# Mutating a minibinder against a SnoaL-like protein from Micromonas

The target is a SnoaL-like domain-containing protein from Micromonas.

Target sequence: MRACRLPKLGGRASSAPFTSPSVARRAPKFVVTRAVSEKVPAAESTSMEDYIRYTDAIRTVRLFVQRQNELDADGCATMLVDDAEAYGAVGRENVRNALRDWFEQHPGLRYECHDFEVTVHPASADDDDDDDGEIVSVRFRFERRCDDRERWGGGRETVWLDRSCRRVRRVEVEARPKSDEEGRRVPPG

Starting binder sequence: MPSSPSWDKLKKLAVRIFRRLAEELGIDKEEAYRLAIQVMKKVFGIEDEEEIEEIKEELKKLL

This is the structural model for those sequences.
């Protein structure tokens, strides 16, 4: 069984069990059982039933984008964790205010989002991270249009979700540089 | 039909994902199709082109 088998940063591609004589002495007795159970738990323990979380991640991010297209900063804020980090702001209320200001400055703003992509990130071995569990992110490409600009800019946005995949923890934007600096403060997805 | 007598685990999983996206979450079927394929690739690590094509063929029956 090999569900979520994502190669993480620094993960080894080197689980080569076929090298028969290499570590024969170190006897798999004490290492094999640890490594095997450790190697699979993140992906395996979440594989079949966690498709619900992964589909929830898609729903959450699509709803978040839909609310931005409705210029609904309050609706977006209800989807944030308390200490969310997005659009240059930290904290749910600060993010809400940033979105509200942005929508007020651009009342004809509209996003076209496509190429949604779900990624699962195992818990970092070095981080005692806040949650220990898998972290899910959803990335998509977007184009922006505004009434006074036919194609105002675009980029990619990555939305990092909480453990339930029902709330947004962090948003990262990679804007395309062409004419984006002008008037651009927060490029939501 | 004996060549493909039943869903292997991967096809059954893809169908469950598609049905949740389309039937439970109300996502348009064309988009649910694309998203289910991507979840199989990015989350469940399916990169074999033949397996992906089999999954695509199976999901197309649901469109």
């Amino acid at each position: 069984m090999r569900a979520c088998r994502l190669p993480k940063l620094g993960g080894r591609a080197s689980s080569a069990p076929f090298t028969s004589p290499s570590v024969a002495r170190r006897a798999p007795k004490f290492v094999v059982t640890r490594a095997v159970s450790e190697k699979v738990p993140a992906a395996e323990s979440t594989s079949m039933e966690d498709y619900i979380r992964y589909t929830d991640a898609i729903r959450t991010v699509r709803l978040f984008v839909q609310r931005q297209n409705e210029l609904d900063a309050d609706g977006c804020a209800t989807m944030l964790v308390d200490d969310a980090e997005a659009y240059g702001a930290v904290g749910r209320e600060n993010v809400r205010n940033a979105l509200r200001d942005w929508f007020e400055q651009h009342p004809g703003l509209r996003y076209e989002c496509h190429d949604f992509e779900v990624t699962v990130h195992p818990a970092s071995a070095d981080d005692d991270d806040d949650d220990d569990g898998e972290i899910v992110s959803v990335r998509f490409r977007f184009e922006r249009r505004c009434d006074d600009r036919e194609r105002w800019g675009g980029g990619r946005e990555t939305v990092w979700l909480d453990r339930s995949c029902r709330r947004v923890r962090r948003v990262e934007v990679e804007a395309r540089p062409k004419s984006d600096e002008e008037g651009r403060r927060v490029p939501p997805g | 039909m004996p060549s493909s007598p039943s869903w292997d685990k991967l096809k059954k999983l893809a169908v469950r994902i598609f049905r949740r996206l389309a039937e439970e979450l109300g996502i348009d079927k064309e988009e649910a199709y694309r998203l289910a394929i991507q979840v199989m690739k990015k989350v469940f690590g399916i990169e074999d082109e033949e397996e992906i094509e089999e999954i695509k063929e199976e999901l197309k029956k649901l469109l």

All structures and effects on binding described here were inferred by computation, and none was observed in an experiment.

## 1. V43N

The binder mutation V43N was predicted to be very harmful. V43, in the binder's second helix, had rested against the target's Y54, V118 and V120, and with asparagine there the model could not place the binder reliably. A polar amide is probably a poor partner for an aromatic ring and two valines, since it gives up water and gains little in return.

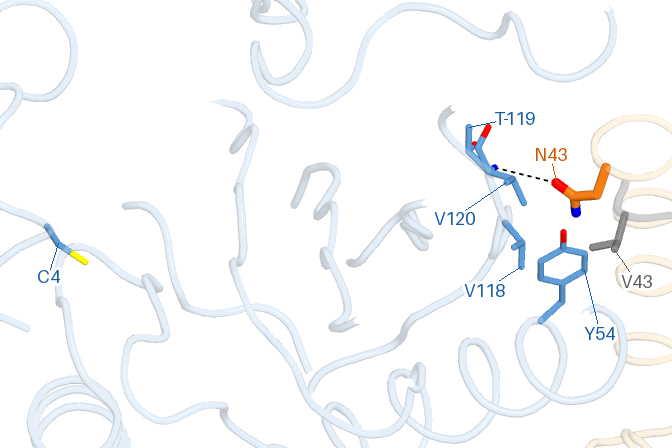
V43N near the target's Y54, V118 and V120, with the old side chain in gray, the new one in orange and target residues in blue. The close-ups each come from a single predicted structure, whose polar contacts are dashed; the discussion ignores those that don't recur across predictions.

## 2. F44L

With F44L, the candidate was less likely to bind, by the model. F44, also in the binder's second helix, had lain against the target's Y51 and Y54, whereas the leucine version had no dependable binding arrangement. Leucine is still hydrophobic, so the two tyrosines may need the broad, flat face of a ring.

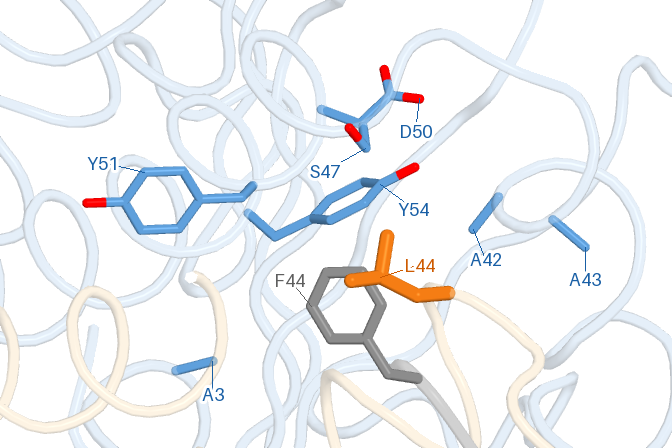
F44L, with target residues including S47, D50, Y51 and Y54.

## 3. L25I

L25I came out ahead in the prediction. This position in the binder's first helix touched the target's T55 and R59 both before and after the mutation, so the contacts alone did not explain the gain. Isoleucine branches closer to the backbone than leucine and may have fitted those neighbours more snugly. The mutation was carried forward, making this the best design so far.

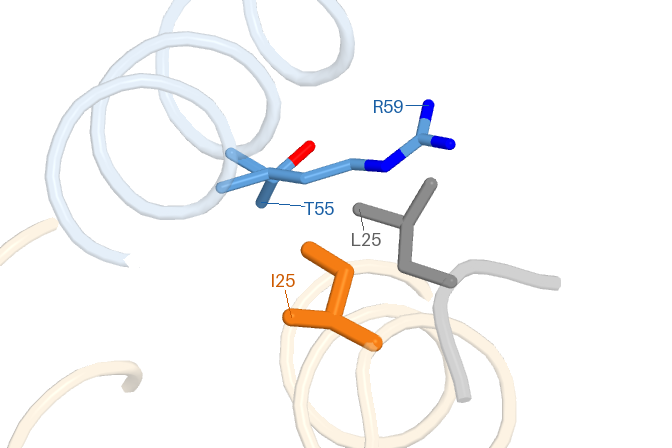
L25I beside the target's T55 and R59.

## 4. I17T

I17T was expected to reduce affinity sharply relative to the best design so far. Threonine kept isoleucine's contact from the first helix to the target's Y51, and the backbone of binder I25 even gained a hydrogen bond to target R62. The cost presumably lay in the nature of the contact, with a smaller, partly polar side chain covering the tyrosine less well.

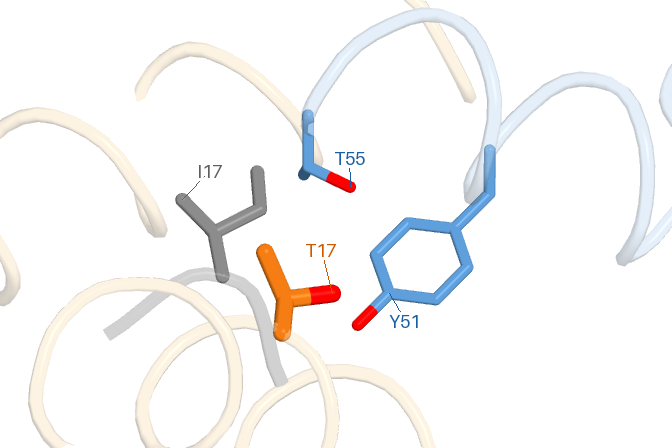
I17T with the target's Y51 and T55.

## 5. L21F

L21F was predicted to be harmless, though no improvement, and was not kept. Like leucine, phenylalanine reached from the first helix to the target's T55 and I58, but the binder changed position. Binder I27 now met target I58, while binder E31 touched target H114 and hydrogen-bonded to the backbone of D115. In exchange, binder L13 left the target's M48 and Y51, and binder R16 also left Y51. These gains and losses may have cancelled.

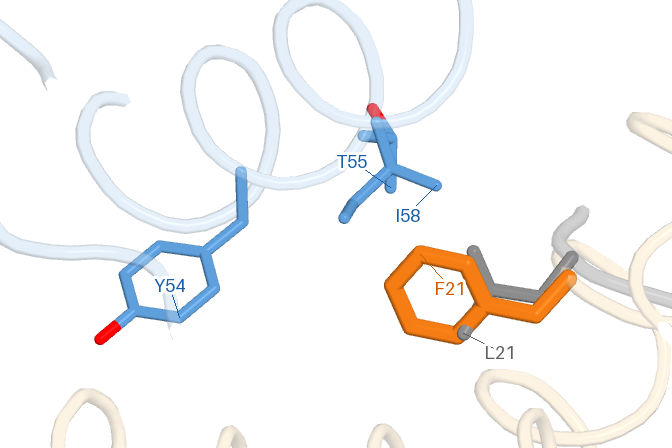
L21F with the target's Y54, T55 and I58.

## 6. E31D

The modelled interaction got weaker with E31D. Glutamate in the binder's second helix had formed a salt bridge with the target's R62. Aspartate made no such bridge and only grazed the target's A27 and K29 as the binder moved.

The binder's R34 and Q38 picked up contacts with the target stretch from F30 to V32, but Q38 lost target E117 and its hydrogen bond to the V118 backbone, and binder L21 lost target I58. Aspartate has the same charge as glutamate but is one carbon shorter, which suggests that reach mattered.

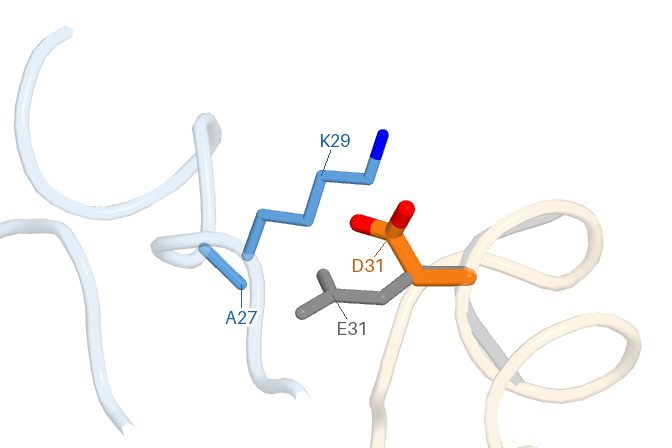
E31D near the target's A27 and K29, with the old binder superimposed on the new pose.

## 7. I25V

I25V came out behind the best design so far in the prediction. Isoleucine had touched both T55 and R59 of the target, while valine kept only R59 and the binder shifted. Together with the leucine result, this suggested that position 25 benefits from both branching near the backbone and the extra carbon that valine lacks.

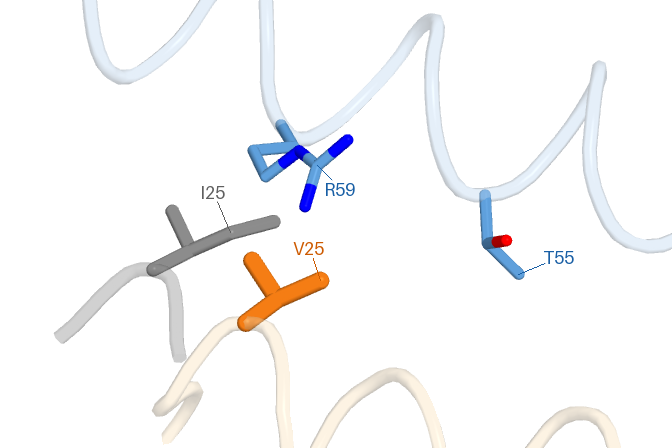
I25V beside the target's T55 and R59.

## 8. V43F

By the model, V43F made binding less likely. In the best design so far, V43 bridged Y54 on a target helix and V120 on a target strand. Phenylalanine kept Y54 but traded V120 for the acidic D50, and the binder was repositioned. Hydrophobicity alone was apparently insufficient, and the ring was probably too bulky for the space that valine filled.

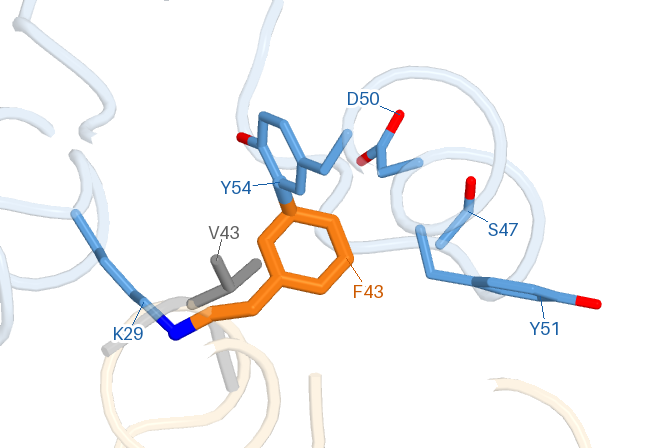
V43F with target residues including D50, Y51 and Y54, the old binder being overlaid on the new pose.

## 9. V43P

V43P was predicted to be harmful. Proline touched the target's Y51 and Y54 but lost valine's contact with V120, and new contacts from binder R16 to target M48 and from binder R20 to target I52 did not compensate. Proline also lacks the backbone NH that a helix uses for hydrogen bonding, so it may have strained the second helix. The three substitutions at position 43 pointed to a compact, nonpolar side chain able to reach V120.

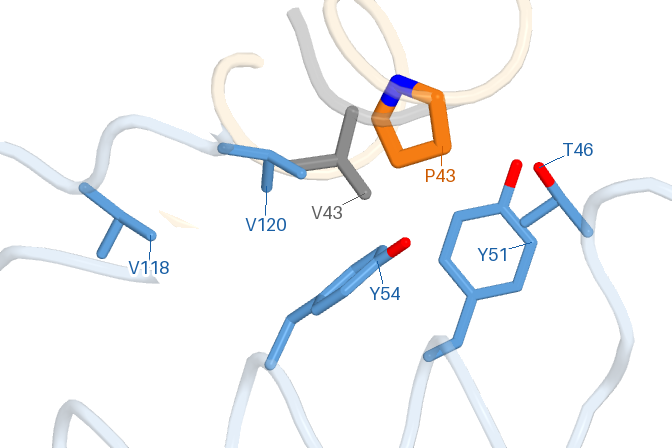
V43P with target residues including Y51, Y54, V118 and V120.

## 10. S6E

S6E was expected to leave affinity about the same, and it was not carried forward. Position 6 lay in a loop near the binder's N-terminus, where neither serine nor glutamate touched the target consistently. Although the binder's placement changed, the added negative charge had no lasting partner, which probably explains its lack of effect.

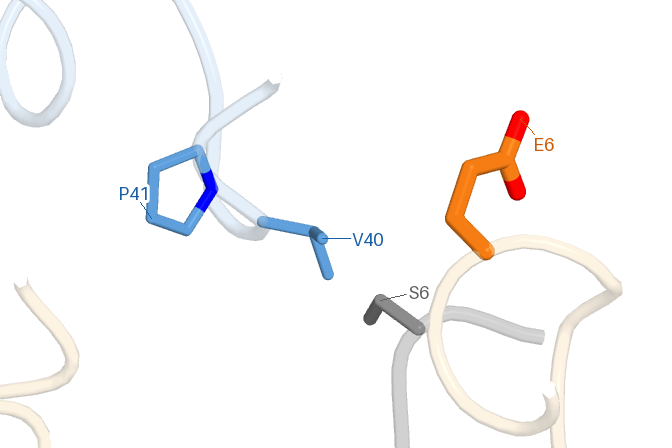
S6E with the target's V40 and P41.

## 11. R20Y

With R20Y, the modelled interaction became much weaker. From the binder's first helix, R20 had formed a salt bridge with the target's D56 and hydrogen bonds to T55 and the backbone of I52. It had also rested against T55, all despite the nearby positive charge of target R59. The tyrosine version could not be positioned with any certainty. A neutral ring with one hydroxyl presumably could not replace that polar network.

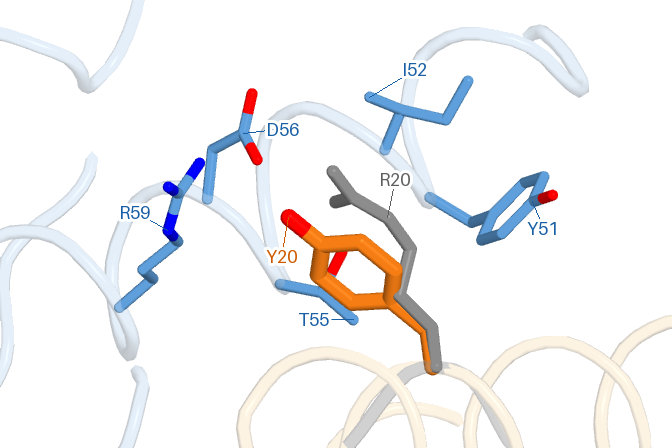
R20Y with the target's Y51, I52, T55, D56 and R59, the variant being overlaid on the earlier design's pose.

## 12. E31N

E31N fell far behind in the prediction. The salt bridge from binder E31 to target R62 gave way to a complex with no well-defined arrangement. Asparagine is about as short as aspartate but uncharged, and it fared worse. Both the length and the negative charge of glutamate therefore seemed to contribute.

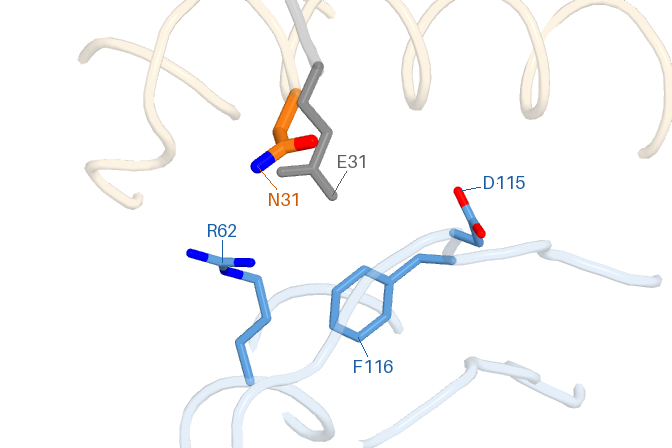
E31N with the target's R62, D115 and F116.

## 13. L21I

L21I was expected to reduce affinity. Isoleucine retained leucine's contacts with the target's T55 and I58, and the binder's L10 and F44 both gained contact with target M48, so the contacts offered no clear reason for the decline. Leucine and the tolerated phenylalanine both branch farther from the backbone, and that shape may suit this site. The same swap that helped at position 25 was unfavorable just one helical turn away.

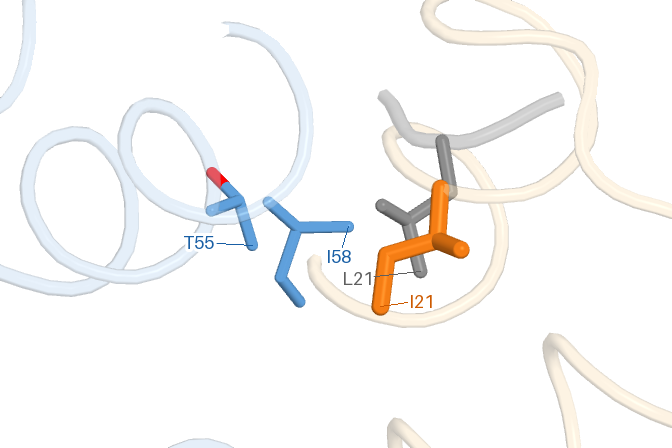
L21I beside the target's T55 and I58.

## 14. R20F

The R20F candidate was far less likely to bind, by the model. Where arginine had engaged the target's I52, T55 and D56, phenylalanine left the binder without a credible placement. Its side chain can form neither a salt bridge nor conventional hydrogen bonds, and as with tyrosine, aromatic bulk seemed no substitute for them.

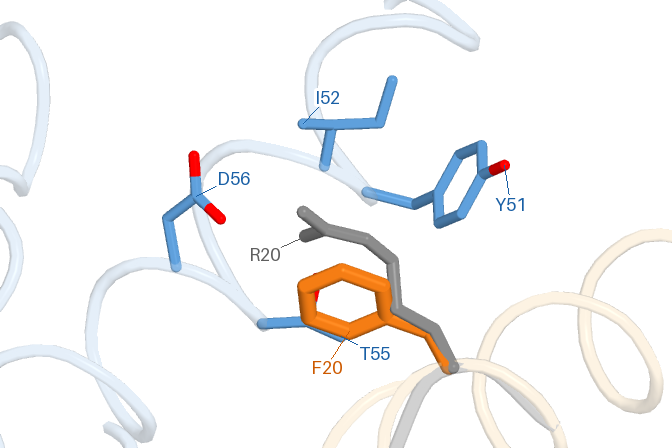
R20F with the target's Y51, I52, T55 and D56, the variant being superimposed on the earlier design's pose.

## 15. R20K

R20K was predicted to do severe harm. Lysine preserved the positive charge, yet the model found no trustworthy complex to replace the one arginine had supported. All three substitutions at position 20 thus implicated the guanidinium group itself. Its flat, forked array of hydrogen-bond donors can probably serve the target's D56, T55 and I52 backbone together in a way that lysine's single amino group cannot.

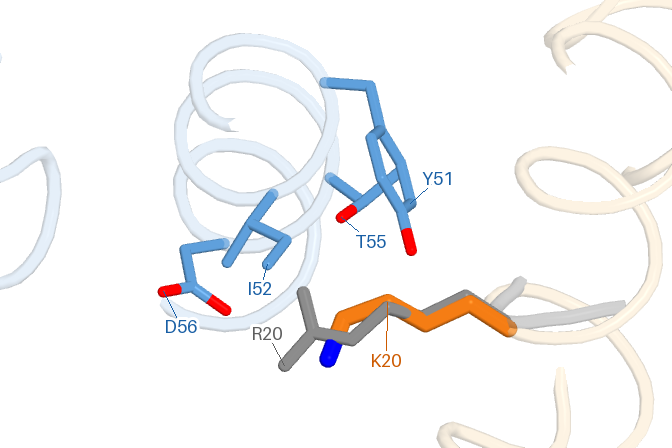
R20K with the target's Y51, I52, T55 and D56, the variant being placed in the earlier design's pose.

## 16. Q38H

Q38H was expected to enhance affinity. Glutamine in the binder's second helix had leaned on the target's E117 and hydrogen-bonded to the backbone of V118. Histidine kept both interactions and also nestled against V118. Its ring probably supplied a broader, more rigid surface while retaining a polar nitrogen for the target strand. The mutation was carried forward alongside L25I.

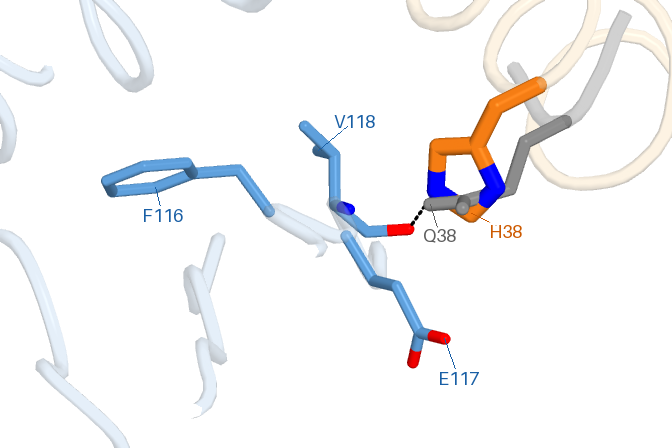
Q38H with the target's F116, E117 and V118.

## What the predictions favor for this target

The best design overall was L25I+Q38H, which came out far ahead of the starting binder in the prediction and had a well-defined modelled interface.

Final binder sequence: MPSSPSWDKLKKLAVRIFRRLAEEIGIDKEEAYRLAIHVMKKVFGIEDEEEIEEIKEELKKLL

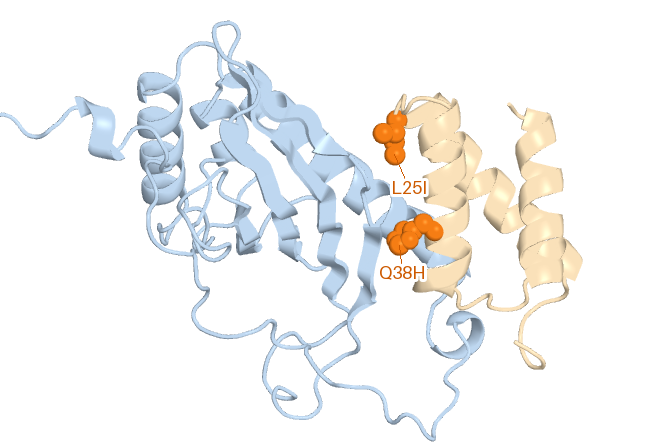
The whole final complex, with the target in pale blue, the binder in pale orange and the side chains changed by L25I+Q38H as orange spheres.

Along the binder's first helix, the predictions favored hydrophobic side chains of particular shapes. These were isoleucine at 17, joining L13 and R16 against target Y51; leucine or phenylalanine at 21, against target T55 and I58; and isoleucine at 25, against target T55 and R59. Among them, position 20 needed arginine to engage the target's D56, T55 and I52 backbone.

In the second helix, the predictions favored valine at 43 against the target's Y54, V118 and V120, and phenylalanine at 44 against its Y51 and Y54. Histidine at 38 combined packing with a hydrogen bond to the target's V118 backbone. Glutamate was preferred at 31, although its salt bridge to target R62 was not among the final design's contacts. The untested binder residues I27, R34 and L35 added contacts with the target's R62, D115, F116 and I58.

The predictions argued against polar side chains at 17 or 43, a bulky ring or proline at 43, and loss of the ring at 44. They also disfavored shorter side chains at 25 or 31, isoleucine at 21, and every tested replacement of R20, even lysine. Keeping a residue's charge or hydrophobicity was often not enough, because the modelled interface also appeared to depend on its length and shape.